The target is a SnoaL-like domain-containing protein from Bacillales. Its binding site combines hydrophobic and polar side chains from helices, strands and loops, and the 80-residue minibinder described here engages it mainly through its fourth helix and C-terminus.

Target sequence: MVSKEIRDIIENYLEAYNSFETERMVELLDSDIKFRNISNGETTTETRGIQAFRELAEQSSTMFSSRRQTITDYSVINDKVEVGIDYEGILAVDFPNGLKSGDKLQLKGKTTFKINEGKISLIEDYS

Starting binder sequence: DFLERFFNRFLKQAARRAGKKPTKEQVRRAKEILSMYERGEISWEEALRRASKVMGIEFELFKEVVLETMDEAIRELFFM

Predicted structure:
């Protein structure tokens, strides 16, 4: 069972994400935050520390005119919390694969969090 | 810059998938060609054709890798 305190932290983080509030996301992170994106078992993107995280998050936010992550479930795996995510977003830019500004995208994914002393210390996105 | 990170990742994956070890100069030239697309100087297909020749990778494999890598890169944006 995931504690209310931990659920509140994760939900506040996602609410800040959904609202395009990068600094509010950063306020919930440990100063030594580690972020990884994992695709097909490989780490494809990794940042360490607040500044690198902020820069990547700000860049990503400019790609959408609307975005929303909705939690579908929680589970505990070792010392981490795994969160199922339904994602919906509207693109703000064109991509060379044919996707256009204004296109709506929907996908499912998972994010794993580690919480230390009331701060998020690890985020791993499984896309 | 999303496209610059994408180009680096794509070229690395394409070389790996093709079993090639391109020189640093080949990679540099391929990135410059792909950047011409970003600047609007050539079409995406033309950028891919030229870059594949520079890298010594068959064009159909190059196209397959770019589509897979782009899908991965776009999905990453949803979670960041």
């Amino acid at each position: 069972m995931v504690s209310k305190e931990i659920r509140d932290i994760i939900e506040n983080y996602l609410e800040a994400y959904n609202s395009f509030e990068t600094e509010r996301m950063v306020e919930l992170l440990d100063s030594d935050i580690k972020f990884r994106n994992i695709s097909n078992g490989e780490t494809t993107t990794e940042t360490r520390g607040i500044q690198a995280f902020r820069e990547l998050a700000e860049q990503s936010s400019t790609m959408f005119s609307s975005r929303r992550q909705t939690i579908t479930d929680y589970s505990v795996i070792n010392d981490k919390v795994e969160v199922g995510i339904d994602y919906e977003g509207i693109l703000a830019v064109d991509f060379p694969n044919g996707l256009k500004s204004g296109d709506k995208l929907q996908l499912k994914g998972k994010t794993t969090f580690k919480i230390n002393e009331g701060k998020i210390s690890l985020i791993e996105d499984y896309s | 810059d999303f496209l610059e990170r994408f180009f680096n990742r794509f070229l690395k994956q394409a070389a790996r998938r093709a079993g090639k070890k391109p020189t640093k100069e080949q990679v540099r030239r391929a990135k410059e060609i792909l950047s011409m697309y970003e600047r609007g100087e050539i079409s995406w297909e033309e950028a891919l054709r030229r870059a594949s020749k520079v890298m010594g990778i068959e064009f159909e494999l190059f196209k397959e890798v770019v589509l897979e890598t782009m899908d991965e890169a776009i999905r990453e944006l949803f979670f960041m």

All structures and effects below are computed predictions and may differ from real binding. Each mutant is built on and compared with the template, the best design so far. Replaced residues always belong to the binder, and the partners they contact belong to the target.

## Mutant 1

E76N+M80E replaces a glutamate hydrogen-bonded to target N37, T44 and T45, and a terminal methionine lying among F35, F53, L56, A57 and S60. Predicted binding is essentially unchanged, and the starting design remains the template. N76 still engages N37 and T44, while E80 hydrogen-bonds to N37, T45 and S60, perhaps offsetting its reduced hydrophobic contact.

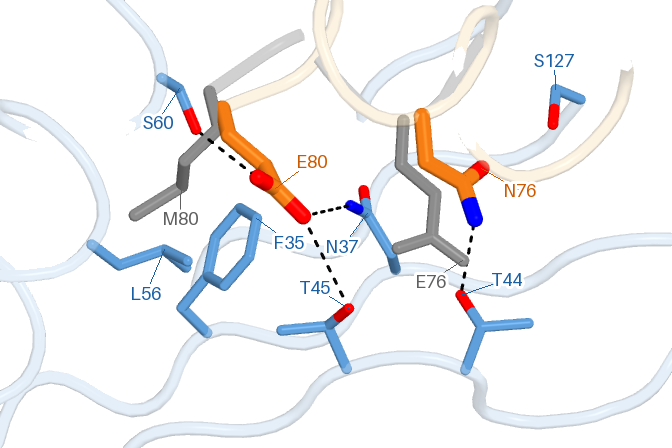
E76N+M80E near target F35, N37, T44 and S60, with old side chains gray, new ones orange and target residues blue. Throughout, dashed lines are the polar contacts of just the one model drawn; the text goes by what most predictions agree on, which may be fewer bonds.

## Mutant 2

F79G removes a helix 4 ring that rests against target L107, G109, D125 and S127. The mutant is expected to be a stronger binder and becomes the template. G79 only grazes Y17, Q69, Y87 and D125, so the benefit may come from relieving crowding in a partly polar space.

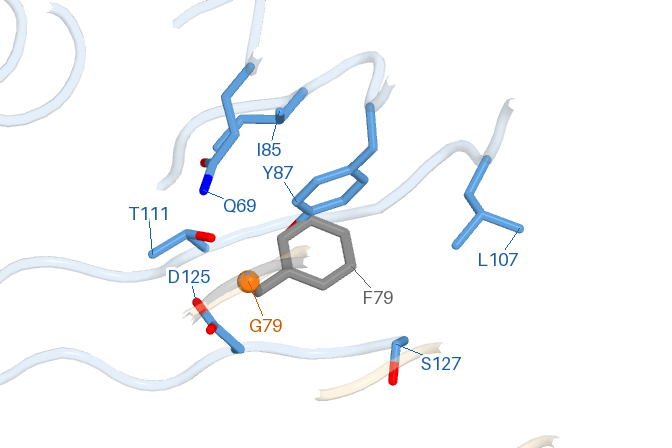
F79G near target Y87, L107, D125 and S127.

## Mutant 3

In I74L+L77M, both original residues touch target F95, and L77 also meets S60, M63 and F64. The result is a predicted loss, and the template stands. L74 keeps the F95 contact, but M77 loses it. Both replacements are hydrophobic, suggesting that shape matters at one or both positions.

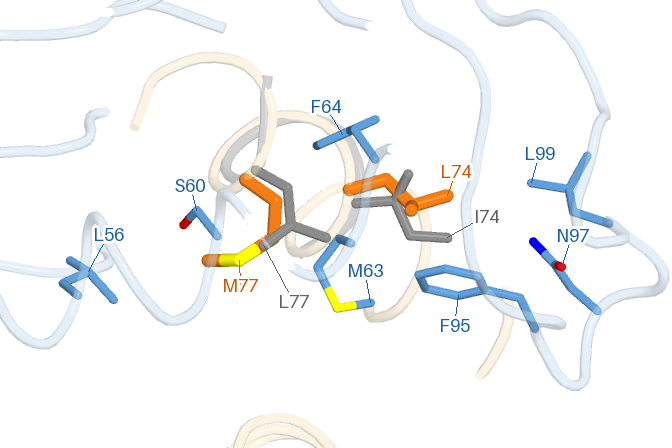
I74L+L77M near target S60, M63, F64 and F95.

## Mutant 4

D1E+E72Y alters the N-terminal aspartate, which skims target Q59, and a glutamate lying against S39. This mutant is expected to be a weaker binder and is set aside. E1 remains peripheral, and Y72 covers both S39 and N40. These contacts do not explain the loss.

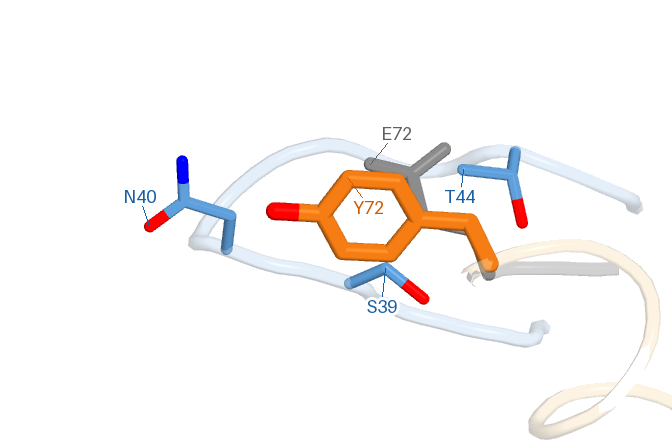
E72Y beside target S39, N40 and T44.

## Mutant 5

L3W+M70L replaces a helix 1 leucine with no persistent target contact and a helix 4 methionine touching target P96 and N97. A large gain is predicted, and both replacements enter the template. W3 reaches F95 and P96, while L70 adds F95 to the methionine's contacts. Fuller burial of this hydrophobic loop surface probably helps, although the two contributions cannot be separated.

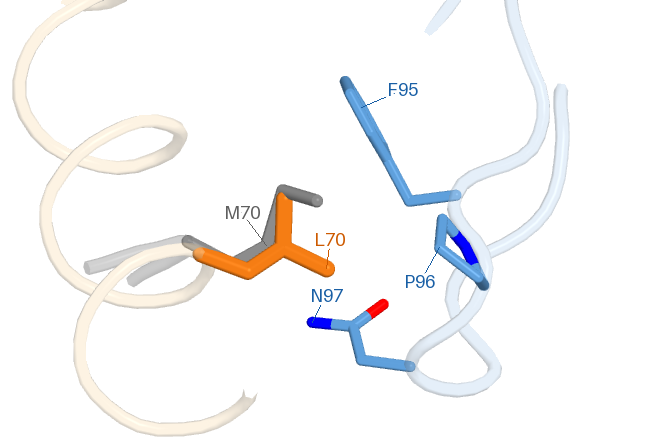
M70L beside target F95, P96 and N97.

## Mutant 6

D1S replaces the first residue, which in this template makes a backbone hydrogen bond with target Q59. No appreciable change in binding is expected, so D1 stays. S1 has little contact with Q59, suggesting that the bond contributes little.

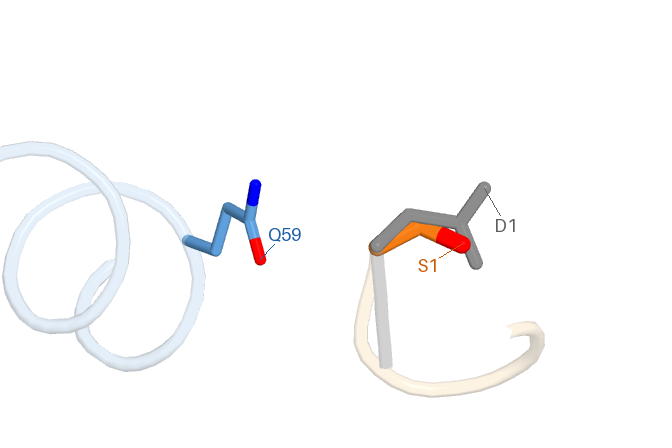
D1S beside target Q59.

## Mutant 7

R75W+L77Q changes an arginine resting on target L107 and the leucine against S60, M63 and F64. The prediction is a weaker binder, and neither replacement is kept. W75 spreads over L105, Q106 and L107, while binder F78 loses its L107 contact. Q77 stays in place and hydrogen-bonds to Q59 and S60. Burying an amide beside hydrophobic residues, or disturbing binder F78, could be responsible.

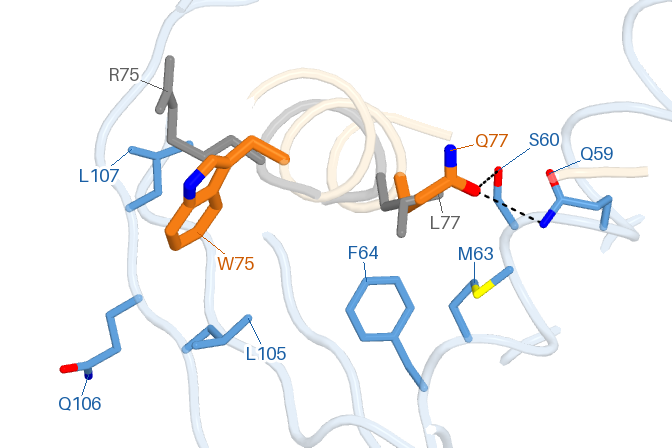
R75W+L77Q near target S60, M63, F64, L105 and L107.

## Mutant 8

R9S+L70V shortens a helix 1 arginine touching target T44 and the leucine on F95, P96 and N97. A loss is predicted, leaving the template as it is. S9 has no lasting contact, whereas V70 keeps the same neighbors. Binder Y37 also loses contact with target P96, so either altered loop packing or the missing arginine may matter.

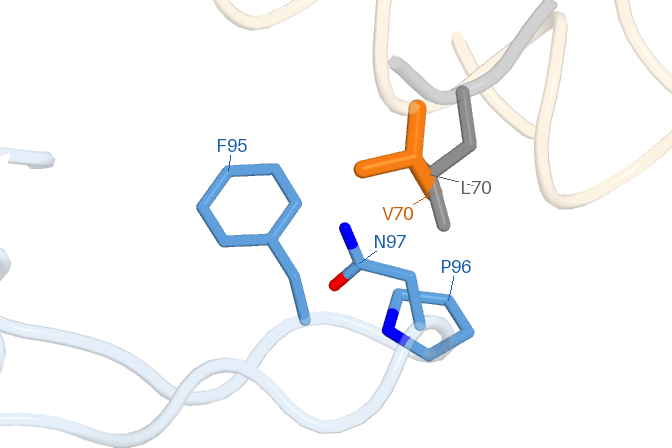
L70V beside target F95, P96 and N97.

## Mutant 9

E76S+G79H replaces the glutamate bonded to target N37 and T44 and the glycine loosely adjoining Y87 and D125. Expected binding is about the same, and the template is retained. S76 largely disengages, while H79 hydrogen-bonds to Y87 and contacts D125. Each change may be tolerated, or their effects may cancel.

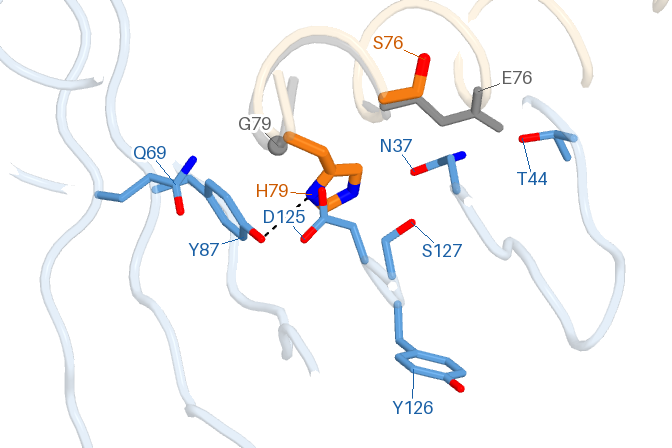
E76S+G79H near target N37, T44, Y87 and D125.

## Mutant 10

E76Q alone neutralizes the glutamate that bonds to target N37 and T44. Neither gain nor loss is predicted, and the replacement is not adopted. Q76 still lies against N37 and bonds to T44, so the negative charge appears dispensable.

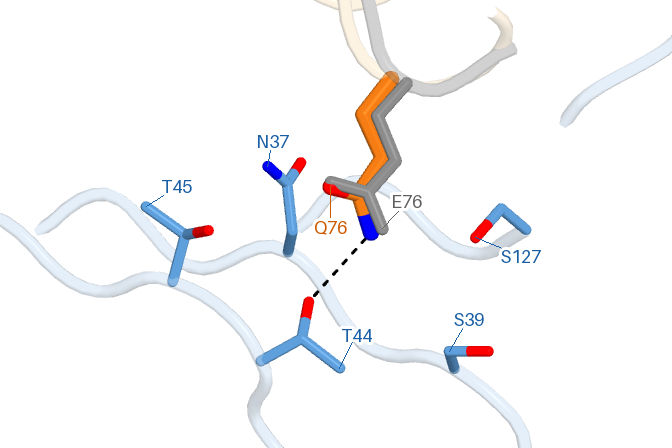
E76Q near target N37, S39 and T44.

## Mutant 11

D1A trims the aspartate linked to target Q59 by a backbone hydrogen bond. The mutant is expected to bind much like the template, which stays. A1 simply rests against Q59, again suggesting that this terminal position matters little.

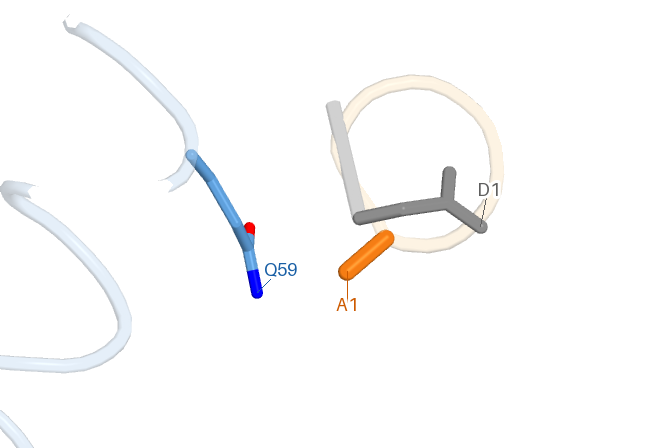
D1A beside target Q59.

## Mutant 12

V66A+E76N changes a helix 4 valine without stable target contact and the glutamate bonded to target N37 and T44. The pair gives a predicted gain and is carried forward. A66 remains off the interface, while N76 hydrogen-bonds to S39, T44 and S127, and binder R9 and R16 form salt bridges with target E42. This polar network may help, but E76N brought no gain alongside M80E in mutant 1, and an indirect effect of V66A is also possible.

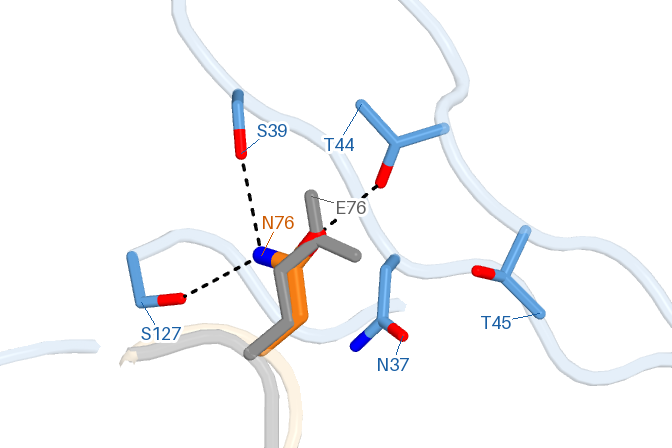
E76N near target N37, S39, T44 and S127.

## Mutant 13

N76Q+M80E lengthens the asparagine bonded to target S39, T44 and S127 and replaces the methionine now touching F35, N37, T45, L56 and S60. Predicted binding holds level, and the template is unchanged. Q76 bonds only to T44, while E80 bonds to N37 and S60 and still touches F35 and L56. The new bonds may compensate for those lost.

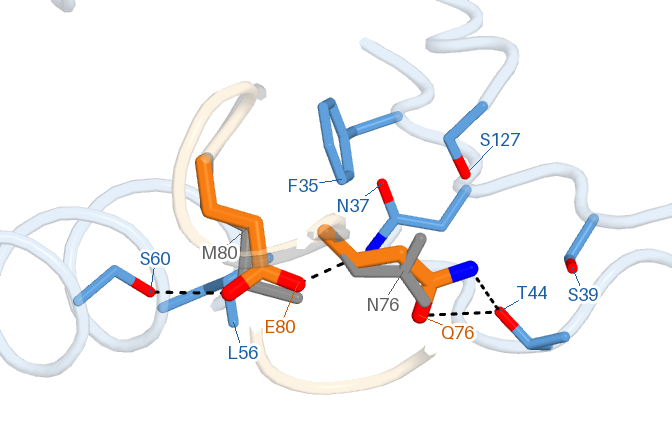
N76Q+M80E near target F35, N37, T44 and S60.

## Mutant 14

I74W enlarges a helix 4 isoleucine that contacts target F95. This mutant is expected to be a much weaker binder and is dropped. W74 reaches L99, L105 and L107 as well as F95, but the indole is probably too bulky for this space: additional contacts need not mean a better fit.

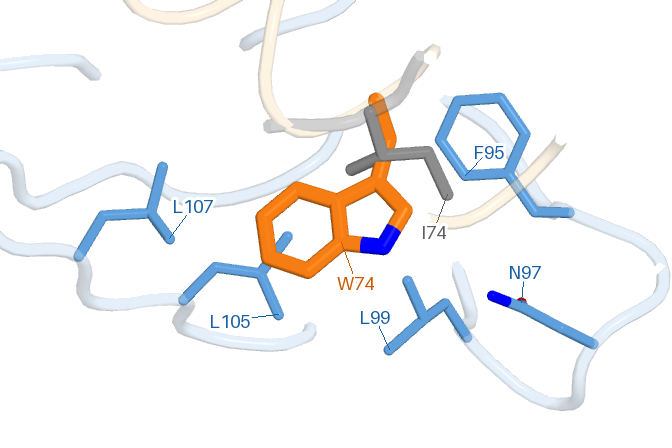
I74W among target F95, L99, L105 and L107.

## Mutant 15

R75M+F78Y replaces the arginine on target L107 and a phenylalanine enclosed by F64, Y87, E88, G89, L105 and L107. A large predicted loss leaves the template in place. M75 still touches L107, and Y78 preserves the backbone hydrogen bonds to Y17 and Q69 but loses E88 and G89. A hydroxyl may fit poorly in this largely hydrophobic pocket, although R75M could also contribute.

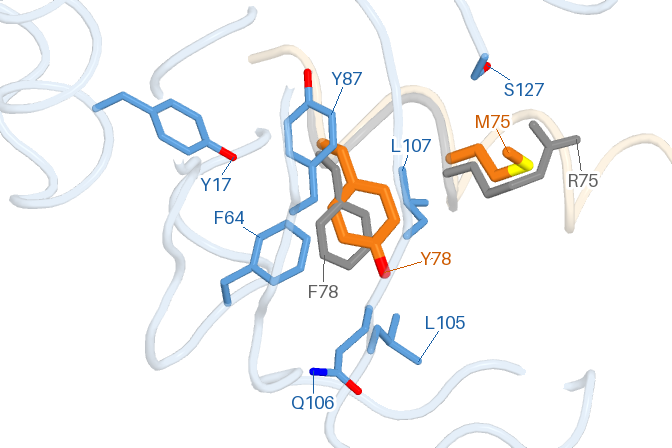
R75M+F78Y near target Y17, F64, Y87, L105 and L107.

## Mutant 16

R16I+I74W changes a helix 1 arginine paired with target E42 and the isoleucine against F95. Binding is expected to be far weaker, and the pair is not kept. I16 makes no sustained contact, and W74 again extends to L99, L105 and L107. Since I74W alone gives a large predicted loss, the cost of removing the salt bridge is unclear.

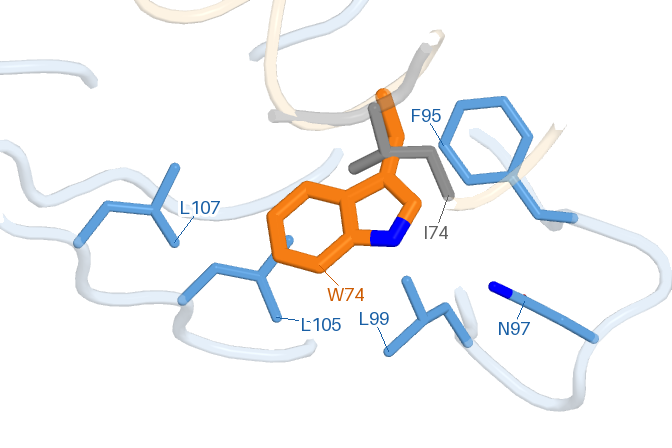
I74W near target F95, N97, L99, L105 and L107.

## What the predictions favor

The best design is mutant 12, which carries L3W+V66A+M70L+E76N+F79G. Its interface is confidently predicted, and it is expected to be a much stronger binder than the start.

Final binder sequence: DFWERFFNRFLKQAARRAGKKPTKEQVRRAKEILSMYERGEISWEEALRRASKVMGIEFELFKEVALETLDEAIRNLFGM

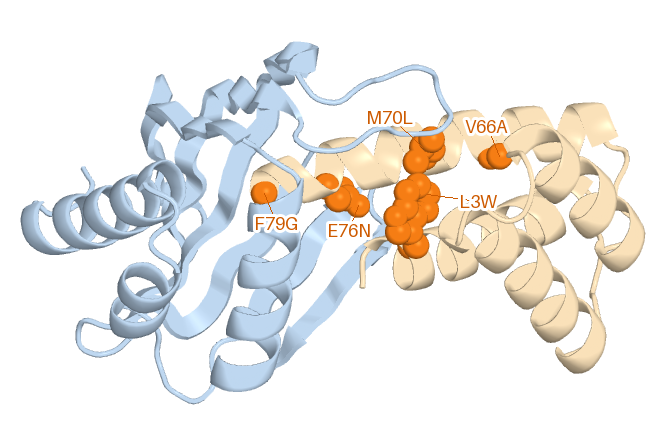
The final complex, with the target pale blue, the binder pale orange and side chains that differ from the start as orange spheres.

The predictions favor hydrophobic coverage of the target loop at F95 and P96. Binder W3 and L70, which together give the largest predicted gain, supply it alongside F2, Y37, W44 and I74. Along helix 4, closely fitting nonpolar side chains are preferred: isoleucine at 74, leucine at 77 against target M63 and F64, and phenylalanine at 78 between target F64, Y87, L105 and L107. At binder position 79, glycine is favored over phenylalanine, and histidine is tolerated together with E76S.

On the polar side of the site, binder N76 bonds to target S39, T44 and S127, and binder R9 and R16 pair with target E42. Position 76 accepts several polar side chains, position 1 is permissive, and glutamate is tolerated at 80 in the pairs examined.

The clearest replacement to avoid is tryptophan at 74. The predictions also disfavor tyrosine at 78, methionine or glutamine at 77, leucine at 74, tyrosine at 72, valine at 70 and removal of binder R9 or R75, although each is seen only alongside another replacement.